The target is an ABM domain-containing protein from Purpureocillium, and the sequence shown may be one domain of it. Its site is mostly helical, mixing charged and hydrophobic side chains, with further hydrophobic residues on nearby strands.

Target sequence: MTLTTKRGLSVHISLFIAPENVSRFFEAFKPVYEKTLAEPECLFIEAYLASDDPGHIRLVENWDASVEFLKARSGREEFKDYFAFIETLFVKPRRIEVFNRLDGFYAARE

The binder is a nanobody that starts as: EVQLAESGGGLVEPGGSLRLSCAASGRTFSIDYDGWGRQAPGKQRELVATITSRGNAFYVDSVKGRFTISRDNAKNTVYLQMNSLKPEDTAVYYCNARFYDDDLFGTKSWGQGTQVTVSS

Co-folded model of the target and the binder:
């Protein structure tokens, strides 16, 4: 079986924030989330709280886009203040992982 | 490669002021944002302030109103003005820069650090 990866990318992000600042994060994130959702290349975006760590936020984003597109997007003027601000909330460095989405291993119920 | 060099640390009495400088060599500061962090004895390094290339600045709560981050793009230098210093501000201060090289949100580099001591 040959694995193919023509479904695009998945970006998995962990943020580590003091629990008292989680609401400040989501206030800043909301307009970014809405802009991201409006982009046609964004196929999926969801935010999570870790069940055993109240300050650990996970974001998962699936993109019909290249790594080069995502790198360029992260440098857009409209996101610079957001990135500079949210880093002041981190208790340790964020973790970002990028994956190629596999053809044949995706299912979601409505 | 970028190399970051901090300067301006020293010994100061409580209530005093210091101005730290961070110079980059090898390449300019990033087009995204830069910052200052600090590490007190026996503690983890913590971020203190960030500044974007356009000069928009953000601070952790413990230094708001006392510290000011600024930049001079012509000199490739970032500054941290520290006023109303407290003994709790005693730490090694590090500048950092974030560069869009191989990572999605850039790679953070730190300098060697400059000691700030606030003695009561």

Numbering runs sequentially along each chain, following no antibody scheme, and all mutations are in the binder. Every structure and outcome here comes from computation, with nothing measured experimentally.

Problem 1. How does the starting design respond to R54K and F58Y, both in CDR2?

Solution. Predicted affinity rises, and both mutations are carried forward. K54 keeps the salt bridge that arginine makes with target E77. Y58 lies against target D81, A84 and F85 as phenylalanine does, and adds a hydrogen bond to D81. Binder T52 also settles against that aspartate, while binder F105 loses touch with target R94. This design alone cannot divide the credit between the mutations.

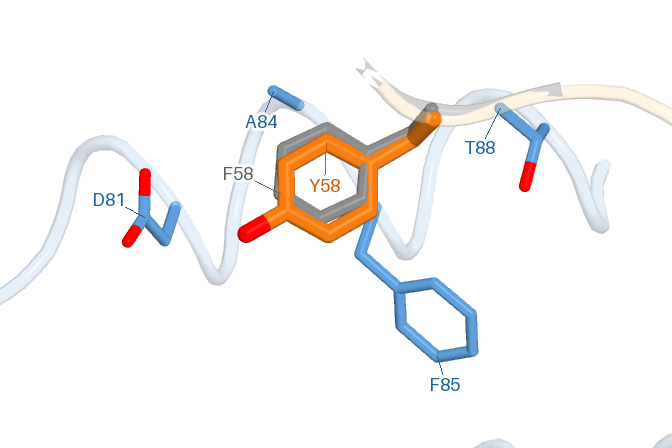
F58Y beside target D81, A84, F85 and T88, with the old side chain gray, the new one orange and target residues blue. Here and below, any dashes link polar atoms that lie close in one sampled model; the text follows the consensus of the predictions, so the two can differ.

Problem 2. What follows when F99V and D103E are added in CDR3?

Solution. The pair is predicted to be advantageous and joins the best design so far. Position 99 has no stable target contact as phenylalanine or valine, and either acid at 103 only grazes target K71. The contacts do not explain the gain.

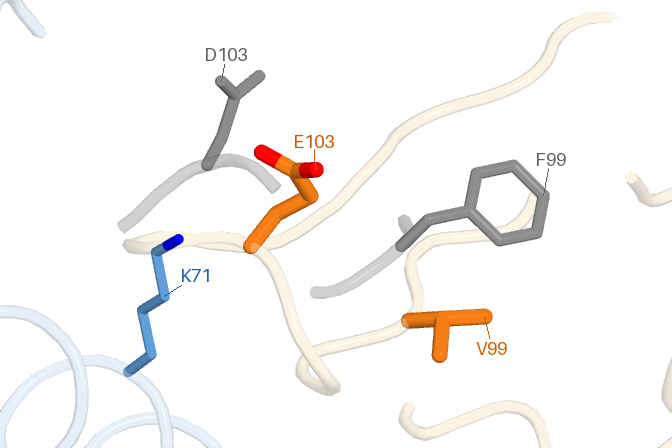
D103E and F99V, shown with target K71.

Problem 3. With those four mutations in place, what do Y58H and R98Y do?

Solution. Predicted affinity falls sharply, and both are discarded. Histidine replaces a ring that contacts target D81, A84 and F85, while tyrosine cannot reproduce the salt bridge from R98, in CDR3, to target E87. The binder can no longer be placed reliably, so its new contacts are unknown.

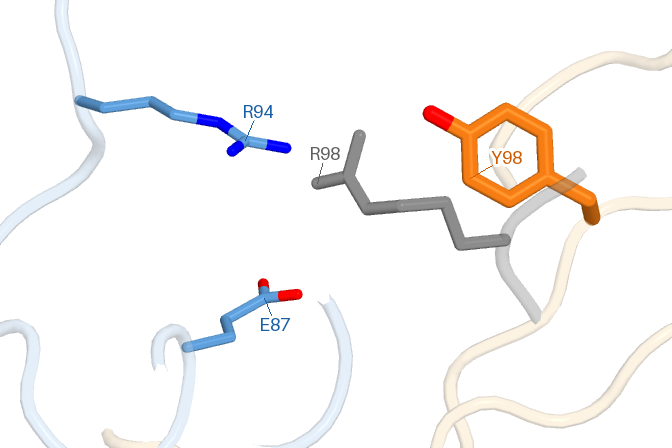
R98Y laid onto the earlier design's pose, near target E87 and R94.

Problem 4. How does the best design so far fare with R98G and Y100Q in CDR3?

Solution. The combination is predicted to be severely damaging. Glycine removes the charge that pairs with target E87, and glutamine replaces the ring resting on target S74. No dependable binding arrangement emerges. Either loss could matter, as could the flexibility that glycine brings to a loop.

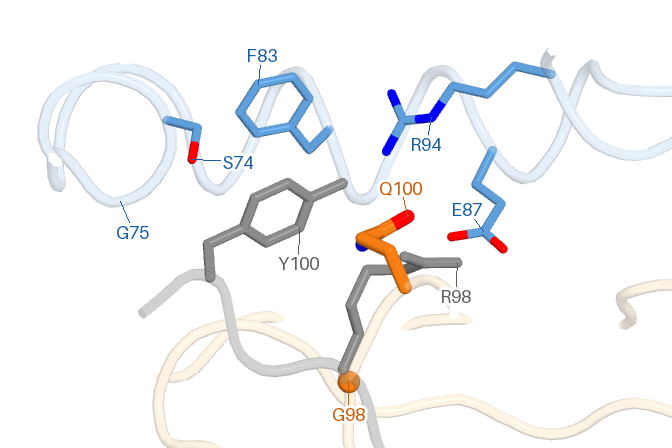
Y100Q and R98G laid onto the earlier design's pose, with target S74, G75, F83, E87 and R94.

Problem 5. What happens when the reversion Y58F accompanies D101Y in CDR3?

Solution. There is a large fall in predicted affinity. F58 keeps its packing but loses the hydrogen bond to target D81. Position 101, previously just brushing target K71, now presses against target L70, S74 and I96. Its neighbours rearrange: binder E103 pairs with target R94, and binder F105 trades target I96 for V67. The added ring may push the loop out of a more favorable position.

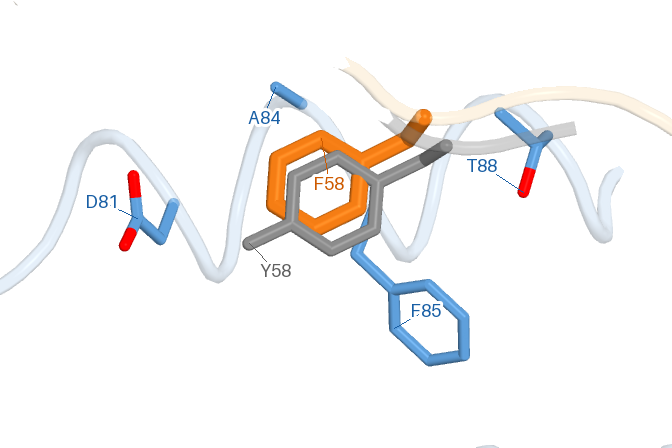
Y58F beside target D81, A84, F85 and T88.

Problem 6. What is the effect of two aromatic swaps, Y33F in CDR1 and F105W in CDR3?

Solution. Together they are predicted to be damaging. F33 still rests on target F83 and A84 but loses tyrosine's packing and hydrogen bond with target E87. Position 105 extends its reach from target I96 to I13, S74, F83 and R94 as well. The missing hydroxyl may outweigh that broader packing, though neither mutation is tested alone.

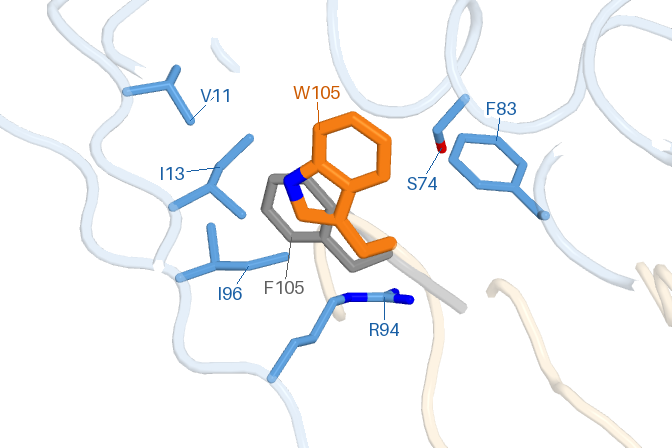
F105W among target V11, I13, S74, F83, R94 and I96.

Problem 7. What does K108G, in CDR3, do by itself?

Solution. Predicted affinity falls steeply. K108 forms a salt bridge with target E87, whereas glycine makes no lasting contact, and framework residue L47 also parts from target T88. This single mutation suggests that the target glutamate needs the lysine's charge even with binder R98 present, although a looser backbone could contribute.

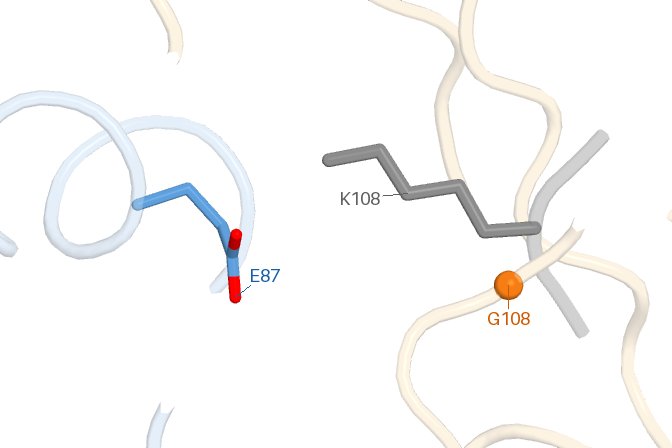
K108G beside target E87.

Problem 8. How do Y59F in CDR2 and D101M in CDR3 affect the design?

Solution. Predicted affinity falls. Position 59 only skims target T88 with either ring. M101 exchanges aspartate's marginal contact with target K71 for packing on target F83 and I96, and binder L104 reaches target V98. As with tyrosine at 101, extra hydrophobic contact accompanies a setback, perhaps because aspartate suits the loop's shape, but both designs include a second mutation.

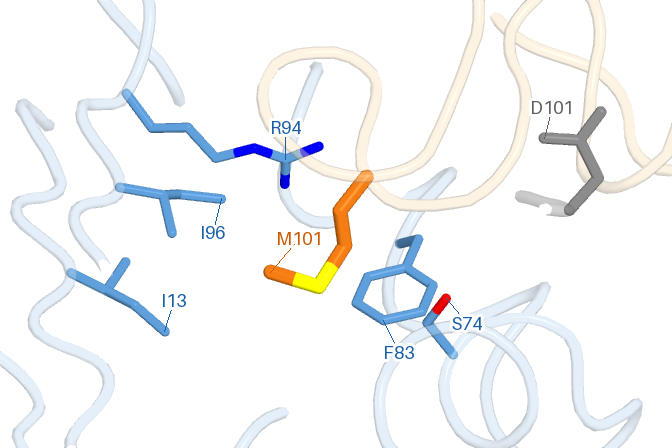
D101M with target I13, S74, F83, R94 and I96, the old binder laid onto the new pose.

Problem 9. What comes of enlarging two side chains, with D32W in CDR1 and T50M in CDR2?

Solution. The pair is predicted to be damaging. W32 keeps aspartate's contact with target K80 and adds target S74 and G75. M50 still touches target A84 but lacks the hydroxyl that bonds to its backbone. Elsewhere, binder T52 gains a hydrogen bond to target D81, and binder L47 leaves target T88. The lost backbone bond or the bulk at either position could be responsible.

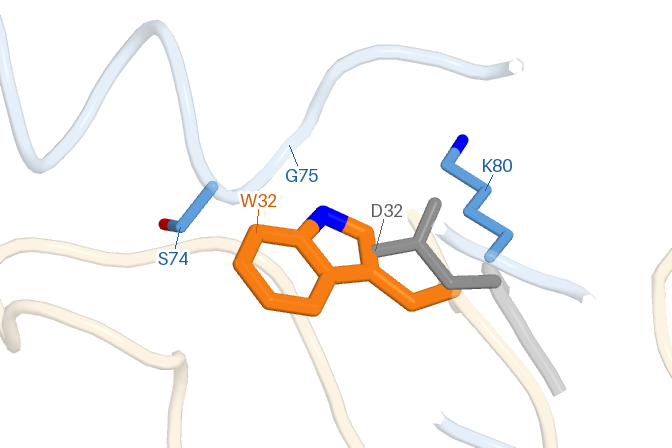
D32W beside target S74, G75 and K80.

Problem 10. What does Y58F do on its own?

Solution. It is predicted to be tolerated, with essentially no change, and the best design so far keeps tyrosine. Phenylalanine gives up the hydrogen bond to target D81 but still covers target D81, A84 and F85, so the hydroxyl appears dispensable. By inference, D101Y drives the loss in Problem 5, and R54K may account for the gain in Problem 1.

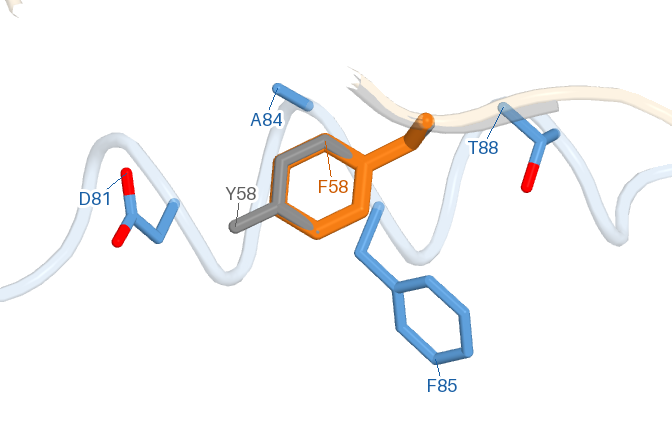
Y58F with target D81, A84, F85 and T88.

Problem 11. How does the design respond to T52Q in CDR2 with L104D in CDR3?

Solution. Predicted affinity falls a long way. Beforehand, T52 sits against target D81, and L104 against target L70 and K71. Afterwards the modelled complex is too uncertain to read. A carboxylate is a poor substitute for leucine's hydrophobic surface, and glutamine may be too long at 52, but their effects cannot be separated.

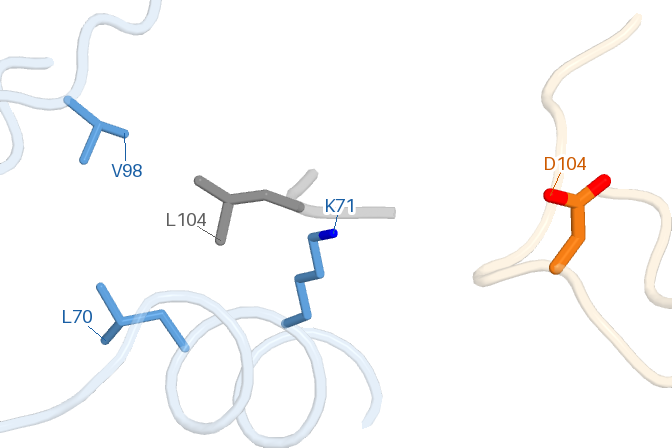
L104D laid onto the earlier design's pose, near target L70, K71 and V98.

Problem 12. What about T52V together with the reversion E103D?

Solution. This combination is predicted to be damaging. Valine retains threonine's contact with target D81 and adds target K80, while binder L104 gains target V11. Position 103 stays at the fringe of target K71. These contacts offer no clear cause, though the design loses a hydroxyl beside an acid and undoes half of an earlier advantageous pair.

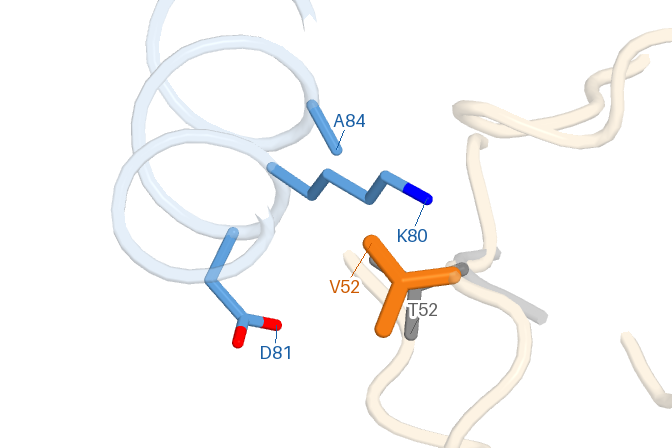
T52V beside target K80, D81 and A84.

Problem 13. What results from N56Q and Y59V, both in CDR2?

Solution. A steep fall in predicted affinity follows. Q56 still touches target D81 but loses asparagine's hydrogen bond to it, plausibly because the longer side chain misplaces the amide. Position 59 hardly contacts target T88 either way, so any effect of valine is probably indirect. Binder K64 moves away from the like charge of target R24, which fails to compensate.

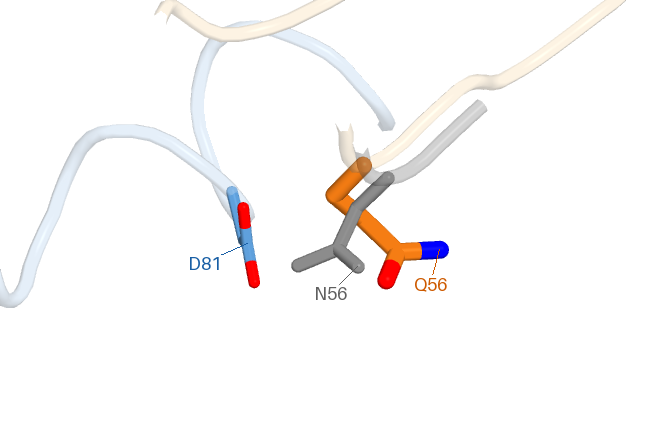
N56Q beside target D81.

Problem 14. How do Y100E and K108S, both in CDR3, change the design?

Solution. They are predicted to be highly damaging. E100 gives up tyrosine's packing on target S74 and merely brushes target K71. S108 loses the salt bridge to target E87, and binder L47 again separates from target T88. The resemblance to K108G supports a need for the positive charge, although Y100E may add to the harm.

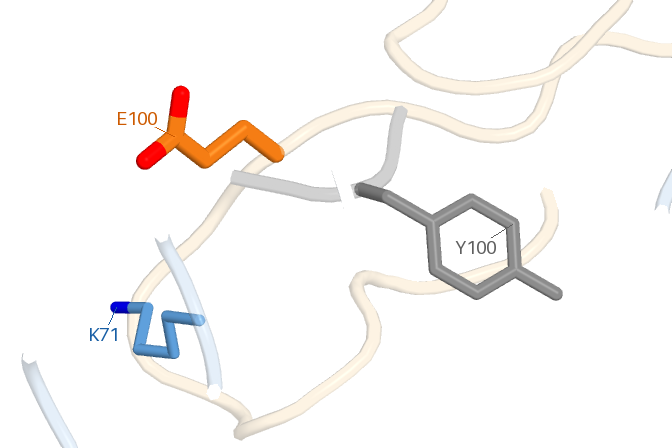
Y100E near target K71, the old binder laid onto the new pose.

Problem 15. What is the effect of D102A in CDR3?

Solution. Predicted affinity holds about level, and the mutation is not kept. Aspartate makes only a glancing contact with target K71, while alanine hydrogen bonds to it through the backbone. Such a bond needs no particular side chain, and the carboxylate seems to contribute little.

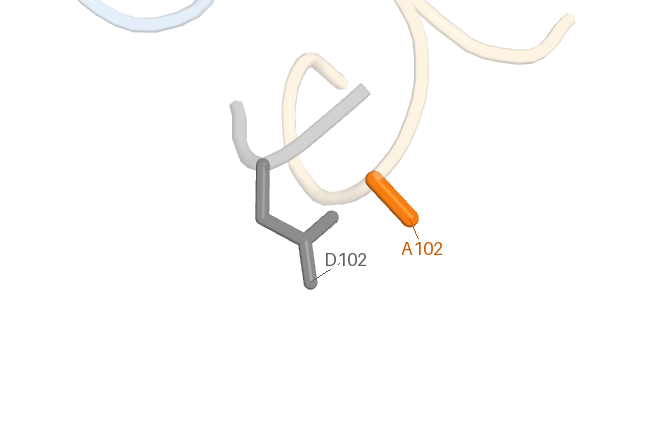
A close-up of D102A in the binder.

Problem 16. What happens when Y33F is combined with R98Y?

Solution. Predicted affinity falls drastically, and no trustworthy placement of the binder remains. Both original side chains engage target E87, Y33 by a hydrogen bond and R98 by a salt bridge, and the mutations remove the groups responsible. Every design replacing R98 fares this way, suggesting that it is an anchor despite nearby target R94, though it is never mutated alone.

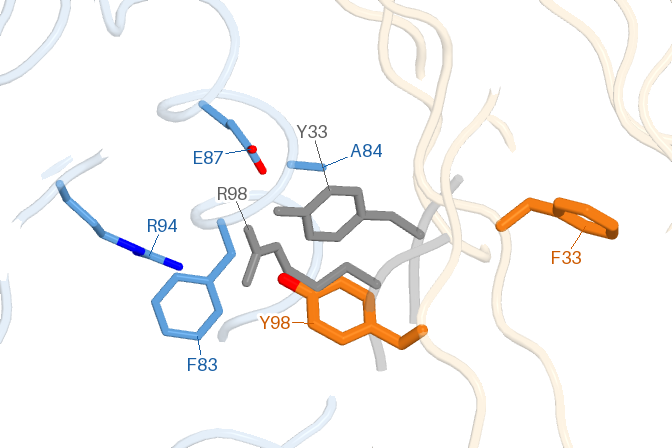
Y33F and R98Y laid onto the earlier design's pose, with target F83, A84, E87 and R94.

Problem 17. How does the design fare with L104Y alone?

Solution. The mutation is predicted to be damaging. Leucine nestles against target L70 and K71, whereas tyrosine keeps only a faint contact with that lysine. Taken with the design containing L104D, this suggests that the spot suits a medium-sized aliphatic side chain better than a large ring or an acid.

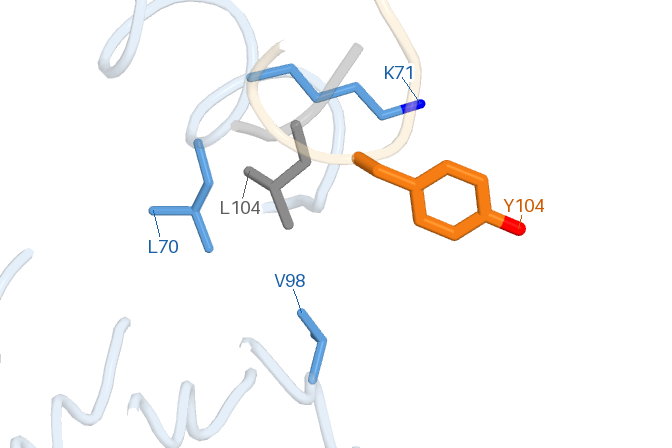
L104Y beside target L70, K71 and V98.

Problem 18. What does D102W do?

Solution. Predicted affinity falls. Tryptophan, like aspartate, scarcely reaches target K71, so the contacts leave the loss unexplained. Since alanine is tolerated here, bulk that disturbs the loop is a likelier cause than the missing charge.

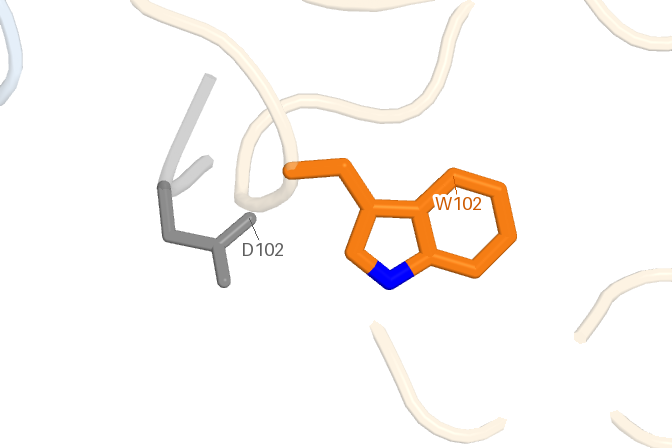
D102W, with the old binder laid onto the new pose.

Problem 19. What is the effect of D32M in CDR1?

Solution. Predicted affinity rises, and the mutation is kept. Aspartate lies against target K80, while methionine only lightly touches target S74, G75, K80 and F83. Binder Y100 gains packing on target K71 and A72, and binder F105 on target I13, although binder Y33 loses its packing on target E87. The benefit may be indirect, with a flexible, uncharged side chain letting CDR3 settle closer.

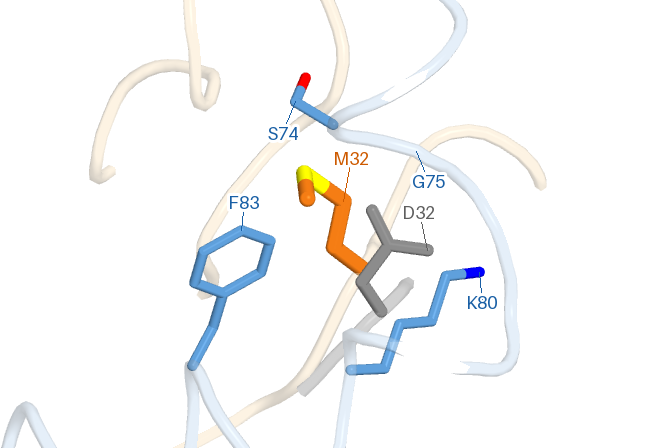
D32M among target S74, G75, K80 and F83.

The best design overall carries D32M, R54K, F58Y, F99V and D103E. Its predicted affinity is far above that of the start, and its interface is modelled with confidence.

Final sequence: EVQLAESGGGLVEPGGSLRLSCAASGRTFSIMYDGWGRQAPGKQRELVATITSKGNAYYVDSVKGRFTISRDNAKNTVYLQMNSLKPEDTAVYYCNARVYDDELFGTKSWGQGTQVTVSS

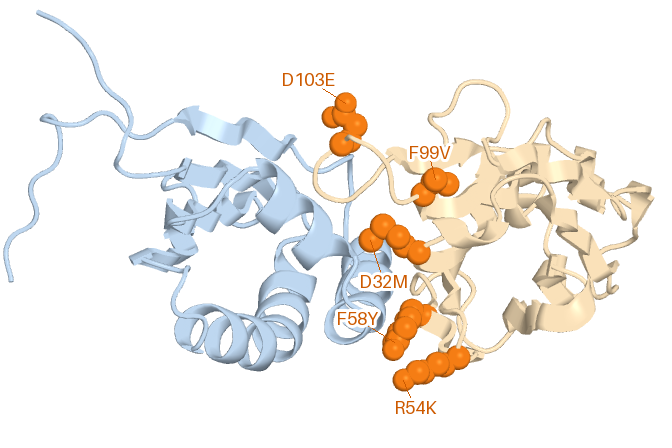
The whole final complex, with the target pale blue, the binder pale orange and side chains that differ from the start as orange spheres.

The predictions favor a binder that surrounds target E87 with positive charges at 98 and 108 and a tyrosine hydroxyl at 33, with the most direct evidence for K108. Along the same target helix, they favor short polar binder residues: T50 bonding to the backbone of target A84, and T52 and N56 meeting target D81. Either phenylalanine or tyrosine serves at 58, and lysine at 54 suits target E77.

In CDR3, they favor tyrosine at 100 against target K71, A72 and G75, leucine at 104 against target L70 and K71, and phenylalanine at 105 on the hydrophobic patch of target I13, F83 and I96. Methionine at 32 and the pairing of binder V99 with E103 help despite little direct contact. The predictions argue against removing partners of target E87, placing bulky side chains at 101 or 102, putting tyrosine or an acid at 104 and, less certainly, lengthening residues 50, 52 or 56. Added contacts alone are a poor guide to predicted affinity at this site.